The target was nitrogen regulation protein NR from Fulvivirga, possibly a single domain of it, and the binder was a helical minibinder of 71 residues.

Target sequence: MNLLNNIKIVIAEDDQFYAESLKKHIKNNLVNGDSNLSFDIRHYSSAKECLNNIEKGTDIMLLDYYLEDSSGQMPYSGTELLKIINSFCEDCKVIIISGQKDQDIAIQLFQIGIYEYIVKDEDTMVRLSATLRRAIRDKILDHYI

Starting binder sequence: GIRRRIEEALKEFESLINQLKAKGHKLADDFRQALEEFKEEAKEAKTLKELERILNTIEQRINVVKRFLAQ

This is the structural model for those sequences.
Amino acid sequence: MNLLNNIKIVIAEDDQFYAESLKKHIKNNLVNGDSNLSFDIRHYSSAKECLNNIEKGTDIMLLDYYLEDSSGQMPYSGTELLKIINSFCEDCKVIIISGQKDQDIAIQLFQIGIYEYIVKDEDTMVRLSATLRRAIRDKILDHYI
Amino acid sequence: GIRRRIEEALKEFESLINQLKAKGHKLADDFRQALEEFKEEAKEAKTLKELERILNTIEQRINVVKRFLAQ
């Protein structure tokens, strides 16, 4: 039986400050909560950077739905970007983090195959922690089945 | 100029999409749709800045398809 003991998390977020907040939250709340798991956390600040570097072995993706490049442009729609990521990483649990509360978009994204949709608000980090614990548990279960 | 570079990029993108389709890749038709949208955007673009944006986005898609073909 092969043990799953390292979780690879990618953060795709154009706001450097927010990305550091996400990374710090994960380190403080997940790394400290399970001494049997280690985490490899990588951050890409644009869709281009993400798509050039994402690896098939990525376990969890935190993806900003409205991912802008350095010029403020969105060269990929969130649905296009998601489909490309899913084709590179079929086993990746994709969690969308969005500044927009849009039920129709969320439904569409679940139909494409996201794991979860989280709205950016004052409760985002609490919901992220709960979602990540569930996603990690599901990765572990999938590994043994 | 820029429009010639866009035409060359569109031809390269289409050729790569055809290769992707021949391999049965599930995104080939999605990229075909993107190709047609880029053609329409280039026809409607009126500024150098708009054309440069279009070229950049085509080039990014070319690189993505190349990664898929390299798998």

The site comprised target helix residues, including K48, L51, E80, K83, I84, S87 and F88, and loop residues, including I54, Q73, P75 and Y76. The binder faced it with its second and third helices. Every verdict on binding came from a computed assessment of the interface, and the structures too were predicted, not measured. Each variant was built from, and compared with, the best design so far, called the incumbent.

L27V+V64A shortened two hydrophobic side chains: binder L27 had rested against target K83, I84 and S87, and V64 against target L51 and I84. One would expect this variant to bind more weakly than the starting design. The binder moved elsewhere, with V27 on target D104 and I107 and A64 on target F110. The smaller residues probably covered the original patch less well.

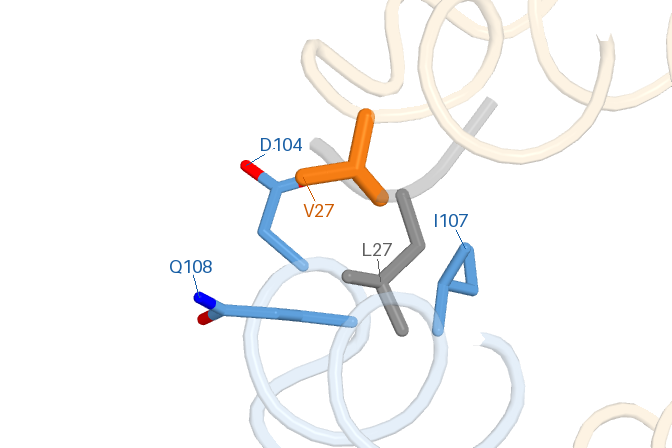
L27V near target D104, I107 and Q108, with the old binder laid onto the new pose; the old side chain is gray, the new one orange and the target's residues blue. Dashes in these pictures mark polar contacts in a single prediction; only those that persist from model to model count as bonds in the text.

In L27I+F68R+Q71M, besides the same leucine, binder F68 had covered target I84, S87 and F88, and Q71 had grazed target F88. Predicted affinity decreased. The binder relocated, putting I27 against target L141, Y144 and I145 and R68 against target I145, while M71 had no stable partner. A charge at 68 plausibly suited the original nonpolar surface poorly.

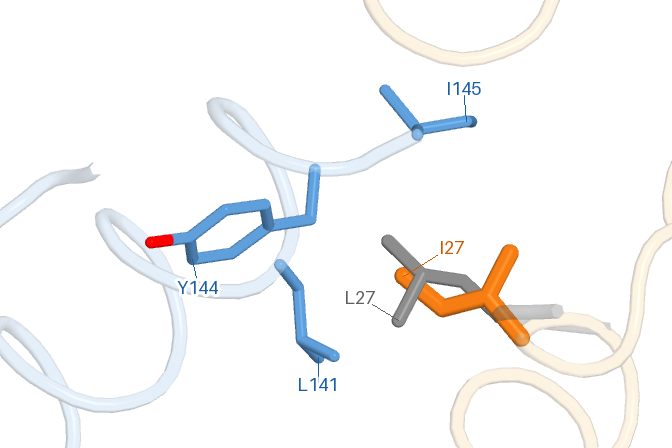
L27I near target L141, Y144 and I145, with the old binder laid onto the new pose.

A34R+N56D+F68L altered that phenylalanine and two binder residues without lasting target contacts. Carrying these replacements, the binder improved in predicted binding and became the incumbent. L68 lay on target S87 and F88, R34 brushed target P75 and E80, and D56 brushed target K48. Binder R53 gained a salt bridge to target D69 and a hydrogen bond to target S71, and binder Q71 bonded to the backbone of target S87, which L27 no longer packed against. Complementary charges or easier seating of the helix may have helped, but no replacement was isolated.

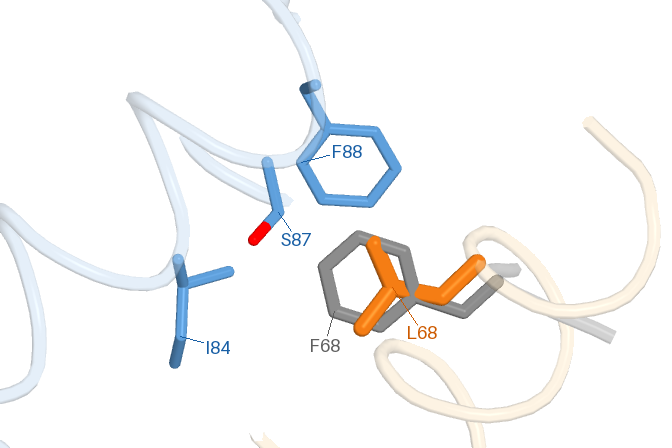
F68L with target I84, S87 and F88.

R34K+V64P changed the arginine skirting target P75 and E80 and the valine on target L51 and I84. With both applied, predicted binding went down. In a different pose, K34 met target Q103 and P64 met target I107 and F110. Proline cannot donate a backbone hydrogen bond and probably distorted the third helix.

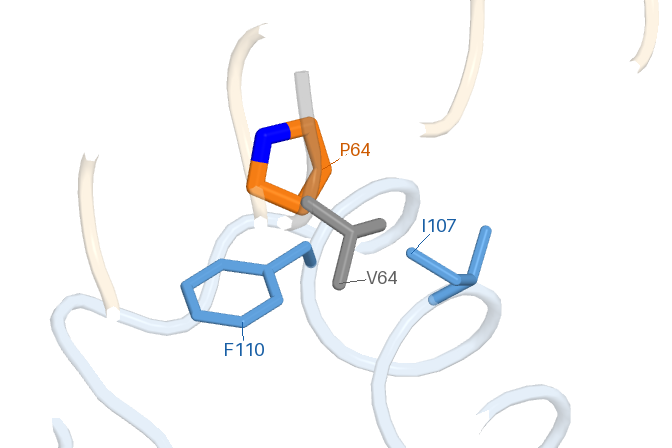
V64P near target I107 and F110, with the old binder laid onto the new pose.

In A42V+T57W, binder A42 had no regular partner, and T57 had only just reached target P75. One would expect this variant to bind far more tightly, and it became the incumbent. W57 spread over target Q73, M74 and P75, whereas V42 made no steady contact and binder R53 lost its bonds to target D69 and S71. The broad ring probably buried loop surface that threonine had left exposed.

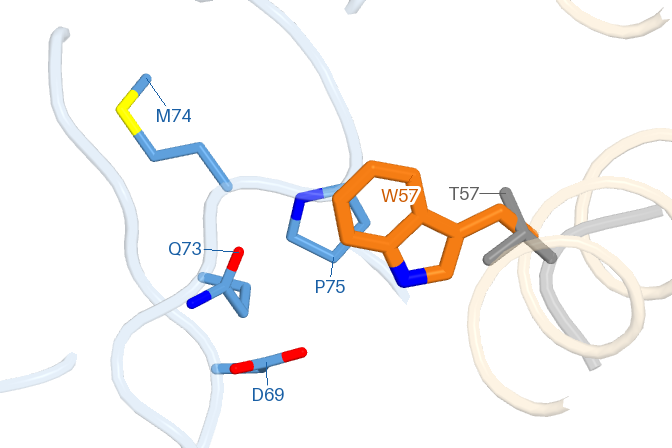
T57W with target D69, Q73, M74 and P75.

R61Y+R67F exchanged two arginines for aromatics. Binder R61 had hydrogen-bonded to the backbone of target P75, leaned on target Y76 and formed a salt bridge with target E80. R67 had bonded to the backbone of target L51, N52 and I54 while lying against target F88. Predicted affinity fell sharply. No reliable pose emerged, probably because neither ring could reproduce arginine's charge and spread of hydrogen-bond donors.

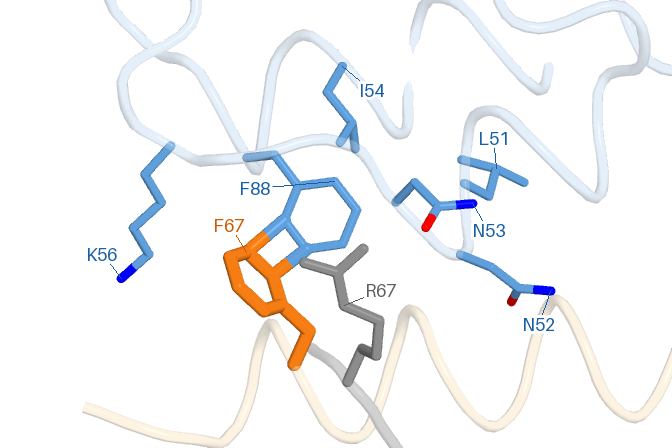
R67F with target L51, N52, N53, I54, K56 and F88.

H25N+L27A+R67L replaced a histidine grazing target S87, the leucine on target K83 and I84, and the backbone-binding R67. The binder was predicted to be severely impaired. Its pose shifted, and N25 and A27 merely skimmed target S87. L67 still lay on target F88 without the hydrogen bonds, suggesting that nonpolar contact alone could not do arginine's job.

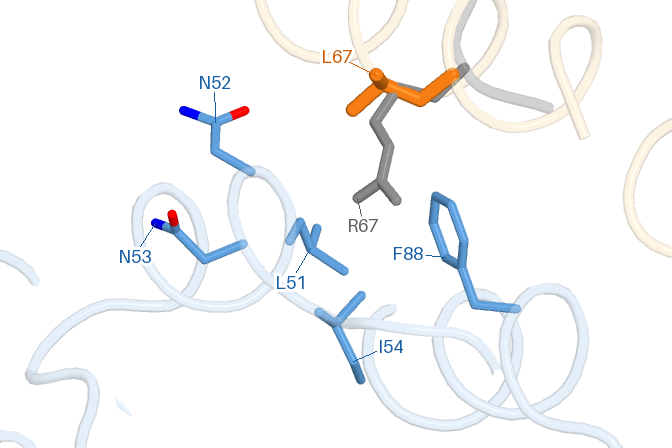
R67L with target L51, N52, N53, I54 and F88.

F31Y+D56S added a hydroxyl to the ring resting on target I84 and removed the acid beside target K48. Modelled binding dropped steeply, and the binder could not be placed with confidence. Burying a hydroxyl against isoleucine may have been costly, although the lost charge could also have contributed.

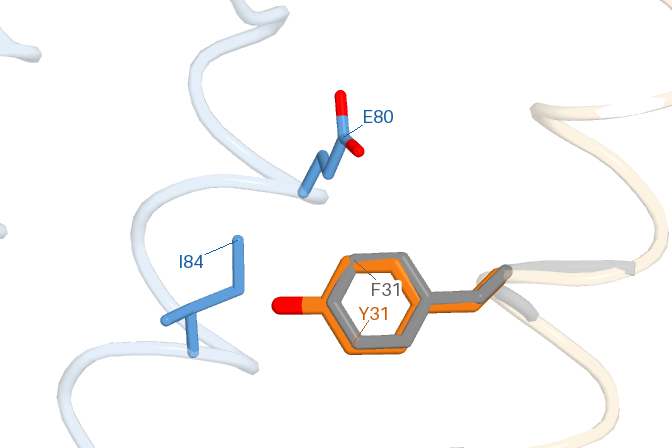
F31Y near target E80 and I84, with the variant laid onto the earlier design's pose.

R4E+V42A+W57F changed two binder residues without steady target contacts, along with the tryptophan on target Q73, M74 and P75. One would expect this variant to bind about as tightly as the incumbent, which stayed in place. F57 packed only against target P75, and E4 and A42 found no partners. Aromatic cover of that proline thus seemed sufficient, and the earlier gain more likely came from position 57 than from 42.

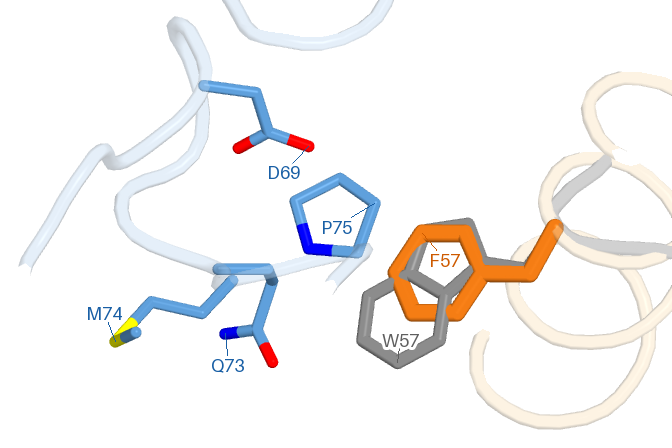
W57F with target D69, Q73, M74 and P75.

L27H+R61Q+R67K altered the leucine on target K83 and I84, the arginine paired with target E80 and the arginine holding the target backbone around N52. Predicted affinity decreased greatly, and no convincing complex formed. Glutamine lacked the charge, lysine had fewer donors and histidine was more polar, so any of them could have been responsible.

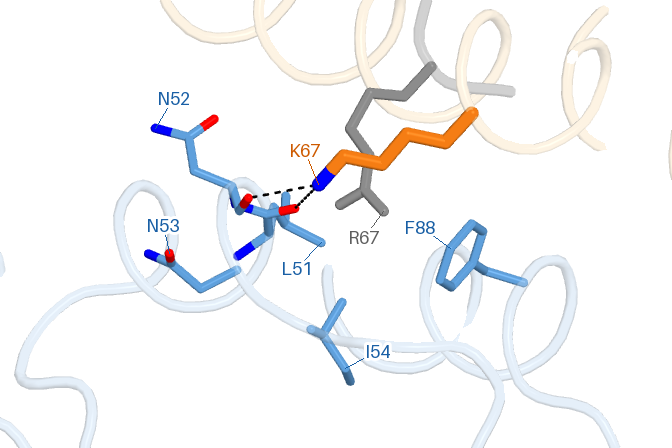
R67K with target L51, N52, N53, I54 and F88.

F31Y+R53Y+Q60E involved the ring on target I84, the arginine against target Q73, and a glutamine that lay on target K48 and Y76 and hydrogen-bonded to the latter. Predicted binding was badly impaired. Y53 packed against target S71 and Q73, and E60 kept its contact with target K48 and its bond to target Y76, but not its packing on that ring. Y31 only brushed target E80 and I84. Binder W57 also lost target M74, and R67 its bond to target N52. The interface appeared to loosen, perhaps again because of tyrosine at 31.

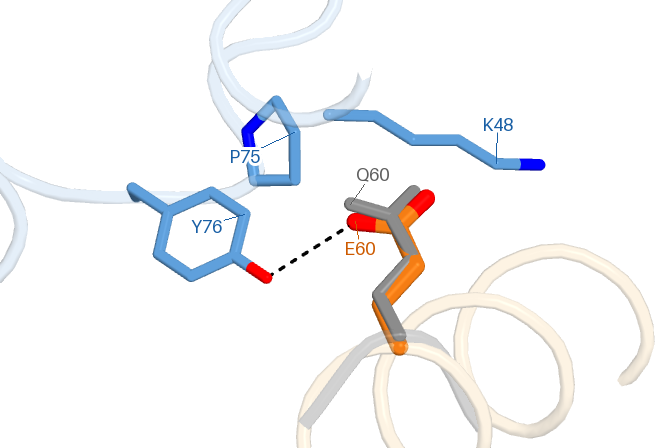
Q60E with target K48, P75 and Y76.

H25T+R61P replaced the histidine near target S87 and the arginine engaging target P75, Y76 and E80. Once these were applied, predicted binding went far down, with no dependable pose. Proline removed the salt bridge and probably also disturbed the helix.

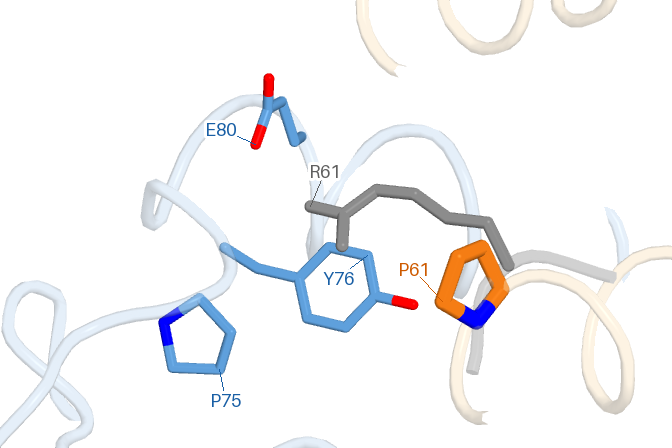
R61P with target P75, Y76 and E80.

H25R+R53G+R61K changed those same two residues and the arginine on target Q73. One would expect this variant to bind far more weakly. Its placement was uncertain. Lysine kept the charge at 61 but perhaps could not reach both target E80 and the loop backbone, and glycine may have destabilized the helix.

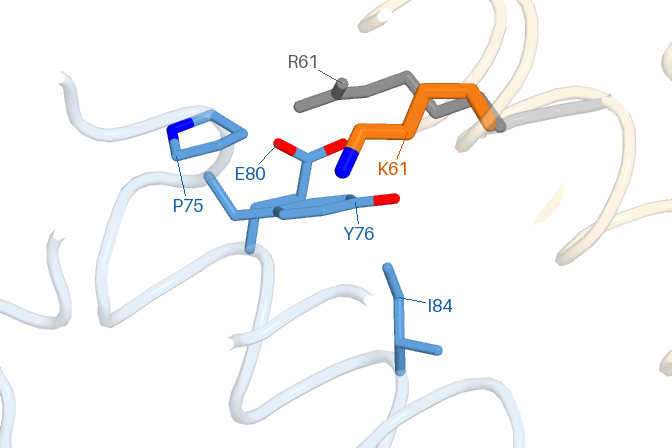
R61K near target P75, Y76, E80 and I84, with the variant laid onto the earlier design's pose.

In R34H+R67K+L68F, binder R34 had grazed target E80, R67 had held the target backbone, and L68 had covered target S87 and F88. Computed affinity fell a long way. In a shifted pose, H34 hydrogen-bonded to target E80 and F68 added contact with target I84, but K67 scarcely reached target L51 and N52, and binder Q60 lost its bond to target Y76. Charge alone apparently did not suffice at 67.

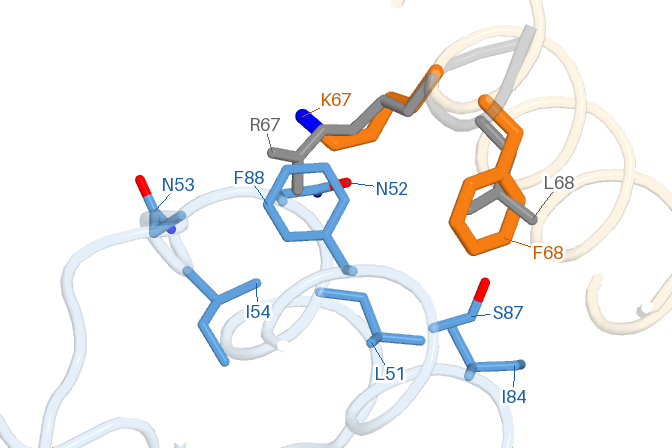
R67K+L68F with target L51, N52, N53, I54, I84, S87 and F88.

F31Y+R67E modified the ring on target I84 and reversed the charge facing the backbone of target L51, N52 and I54. The binder was greatly impaired in predicted binding. E67 kept only target F88, and Y31 made glancing contact with target E80 and I84. Binder L27 left target I84, and V64 left target L51. A carboxylate cannot donate hydrogen bonds to backbone carbonyls, which likely explained part of the loss.

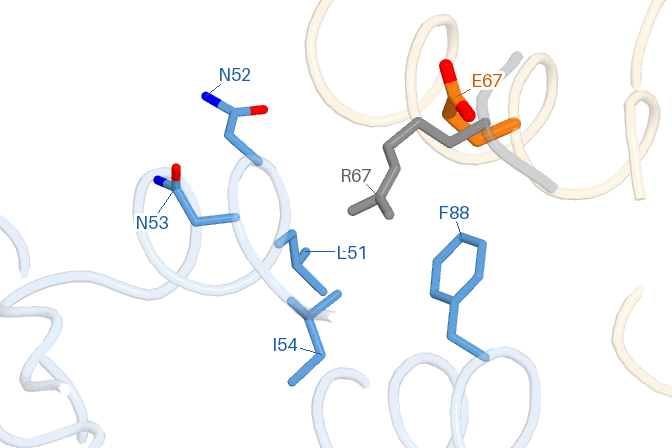
R67E with target L51, N52, N53, I54 and F88.

D30Q+R53E+W57F replaced the aspartate salt-bridged to target K83, the arginine on target Q73 and the tryptophan on the target loop. Predicted binding went down heavily, leaving no trustworthy pose. Since F57 had been tolerated before, suspicion fell on the lost salt bridge or the new acid near target D69.

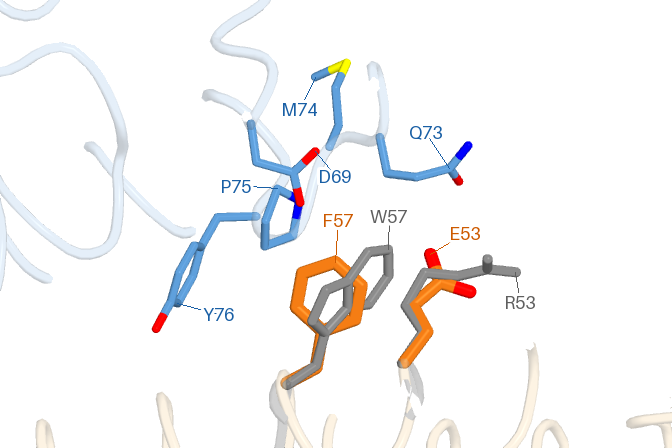
W57F+R53E near target D69, Q73, M74, P75 and Y76, with the variant laid onto the earlier design's pose.

L27F+R53K+Q60F changed the residues lying on target K83 and I84, on target Q73, and on target K48 and Y76, respectively. One would expect much weaker binding from this variant. No pose was well supported. The rings may have crowded the interface, and F60 could not hydrogen-bond to target Y76.

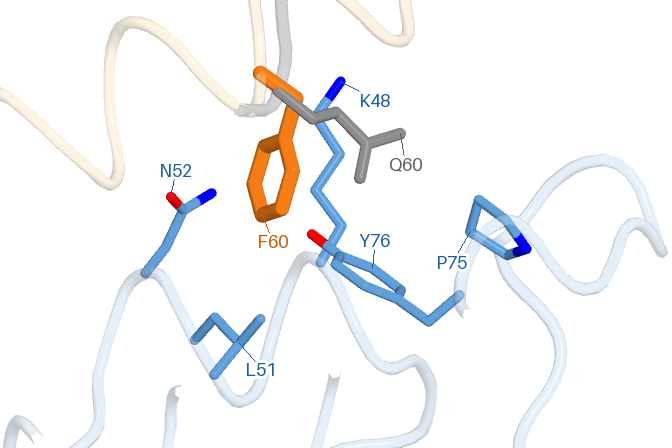
Q60F with target K48, L51, N52, P75 and Y76.

L27D+D30N+L68D put acids in place of the leucines covering target K83, I84, S87 and F88, and neutralized the partner of target K83. Predicted affinity dropped markedly, and the binder had no clear placement. Stripping water from carboxylates against a largely nonpolar patch was probably too expensive.

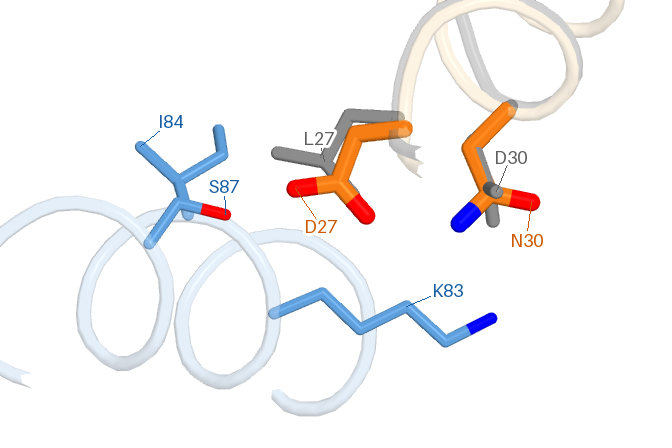
L27D+D30N near target K83, I84 and S87, with the variant laid onto the earlier design's pose.

R61Q+L68V+Q71R replaced the partner of target E80, the leucine on target S87 and F88, and the glutamine that bonded to the backbone of target S87 and lay on target F88. Predicted binding was strongly impaired, without a credible pose. Losing R61 was a likely cause, as in every variant that replaced it, though it was never changed alone.

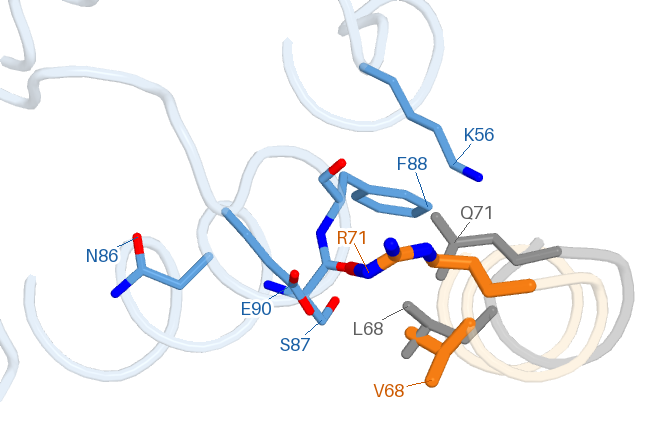
Q71R+L68V with target K56, N86, S87, F88 and E90.

The best design overall carried A34R+A42V+N56D+T57W+F68L. It had a confidently modelled interface and was predicted to bind far better than the start.

Final binder sequence: GIRRRIEEALKEFESLINQLKAKGHKLADDFRQRLEEFKEEVKEAKTLKELERILDWIEQRINVVKRLLAQ

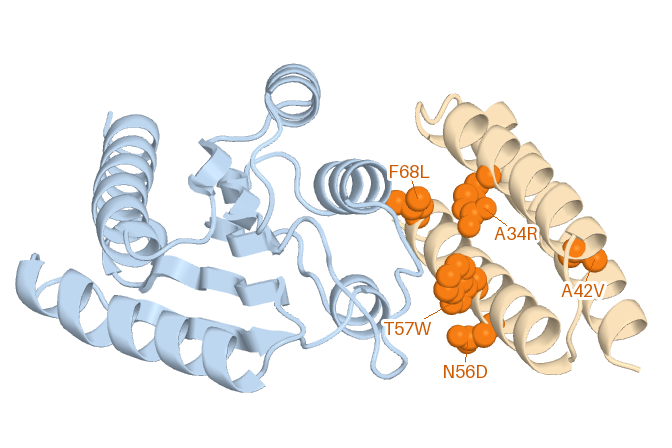
The whole final complex, with the target pale blue, the binder pale orange and side chains that differ from the start as orange spheres.

Because replacements always came in groups, preferences at single positions remained inferences. The predictions favored an aromatic at binder position 57, tryptophan or phenylalanine, over target P75. They favored arginine at 61, for target E80 and the P75 backbone, and at 67, for the backbone of target L51, N52 and I54. Nonpolar binder L27, F31, V64 and L68 covered the patch around target I84 and F88. Around them, binder D30 paired with target K83, R53 lay on target Q73, Q60 bonded to target Y76 and Q71 to the backbone of target S87. The predictions argued against replacing either key arginine, even with lysine, and against tyrosine at 31, charged or smaller residues at 27 and 64 where tried, charges at 68, and proline in the third helix.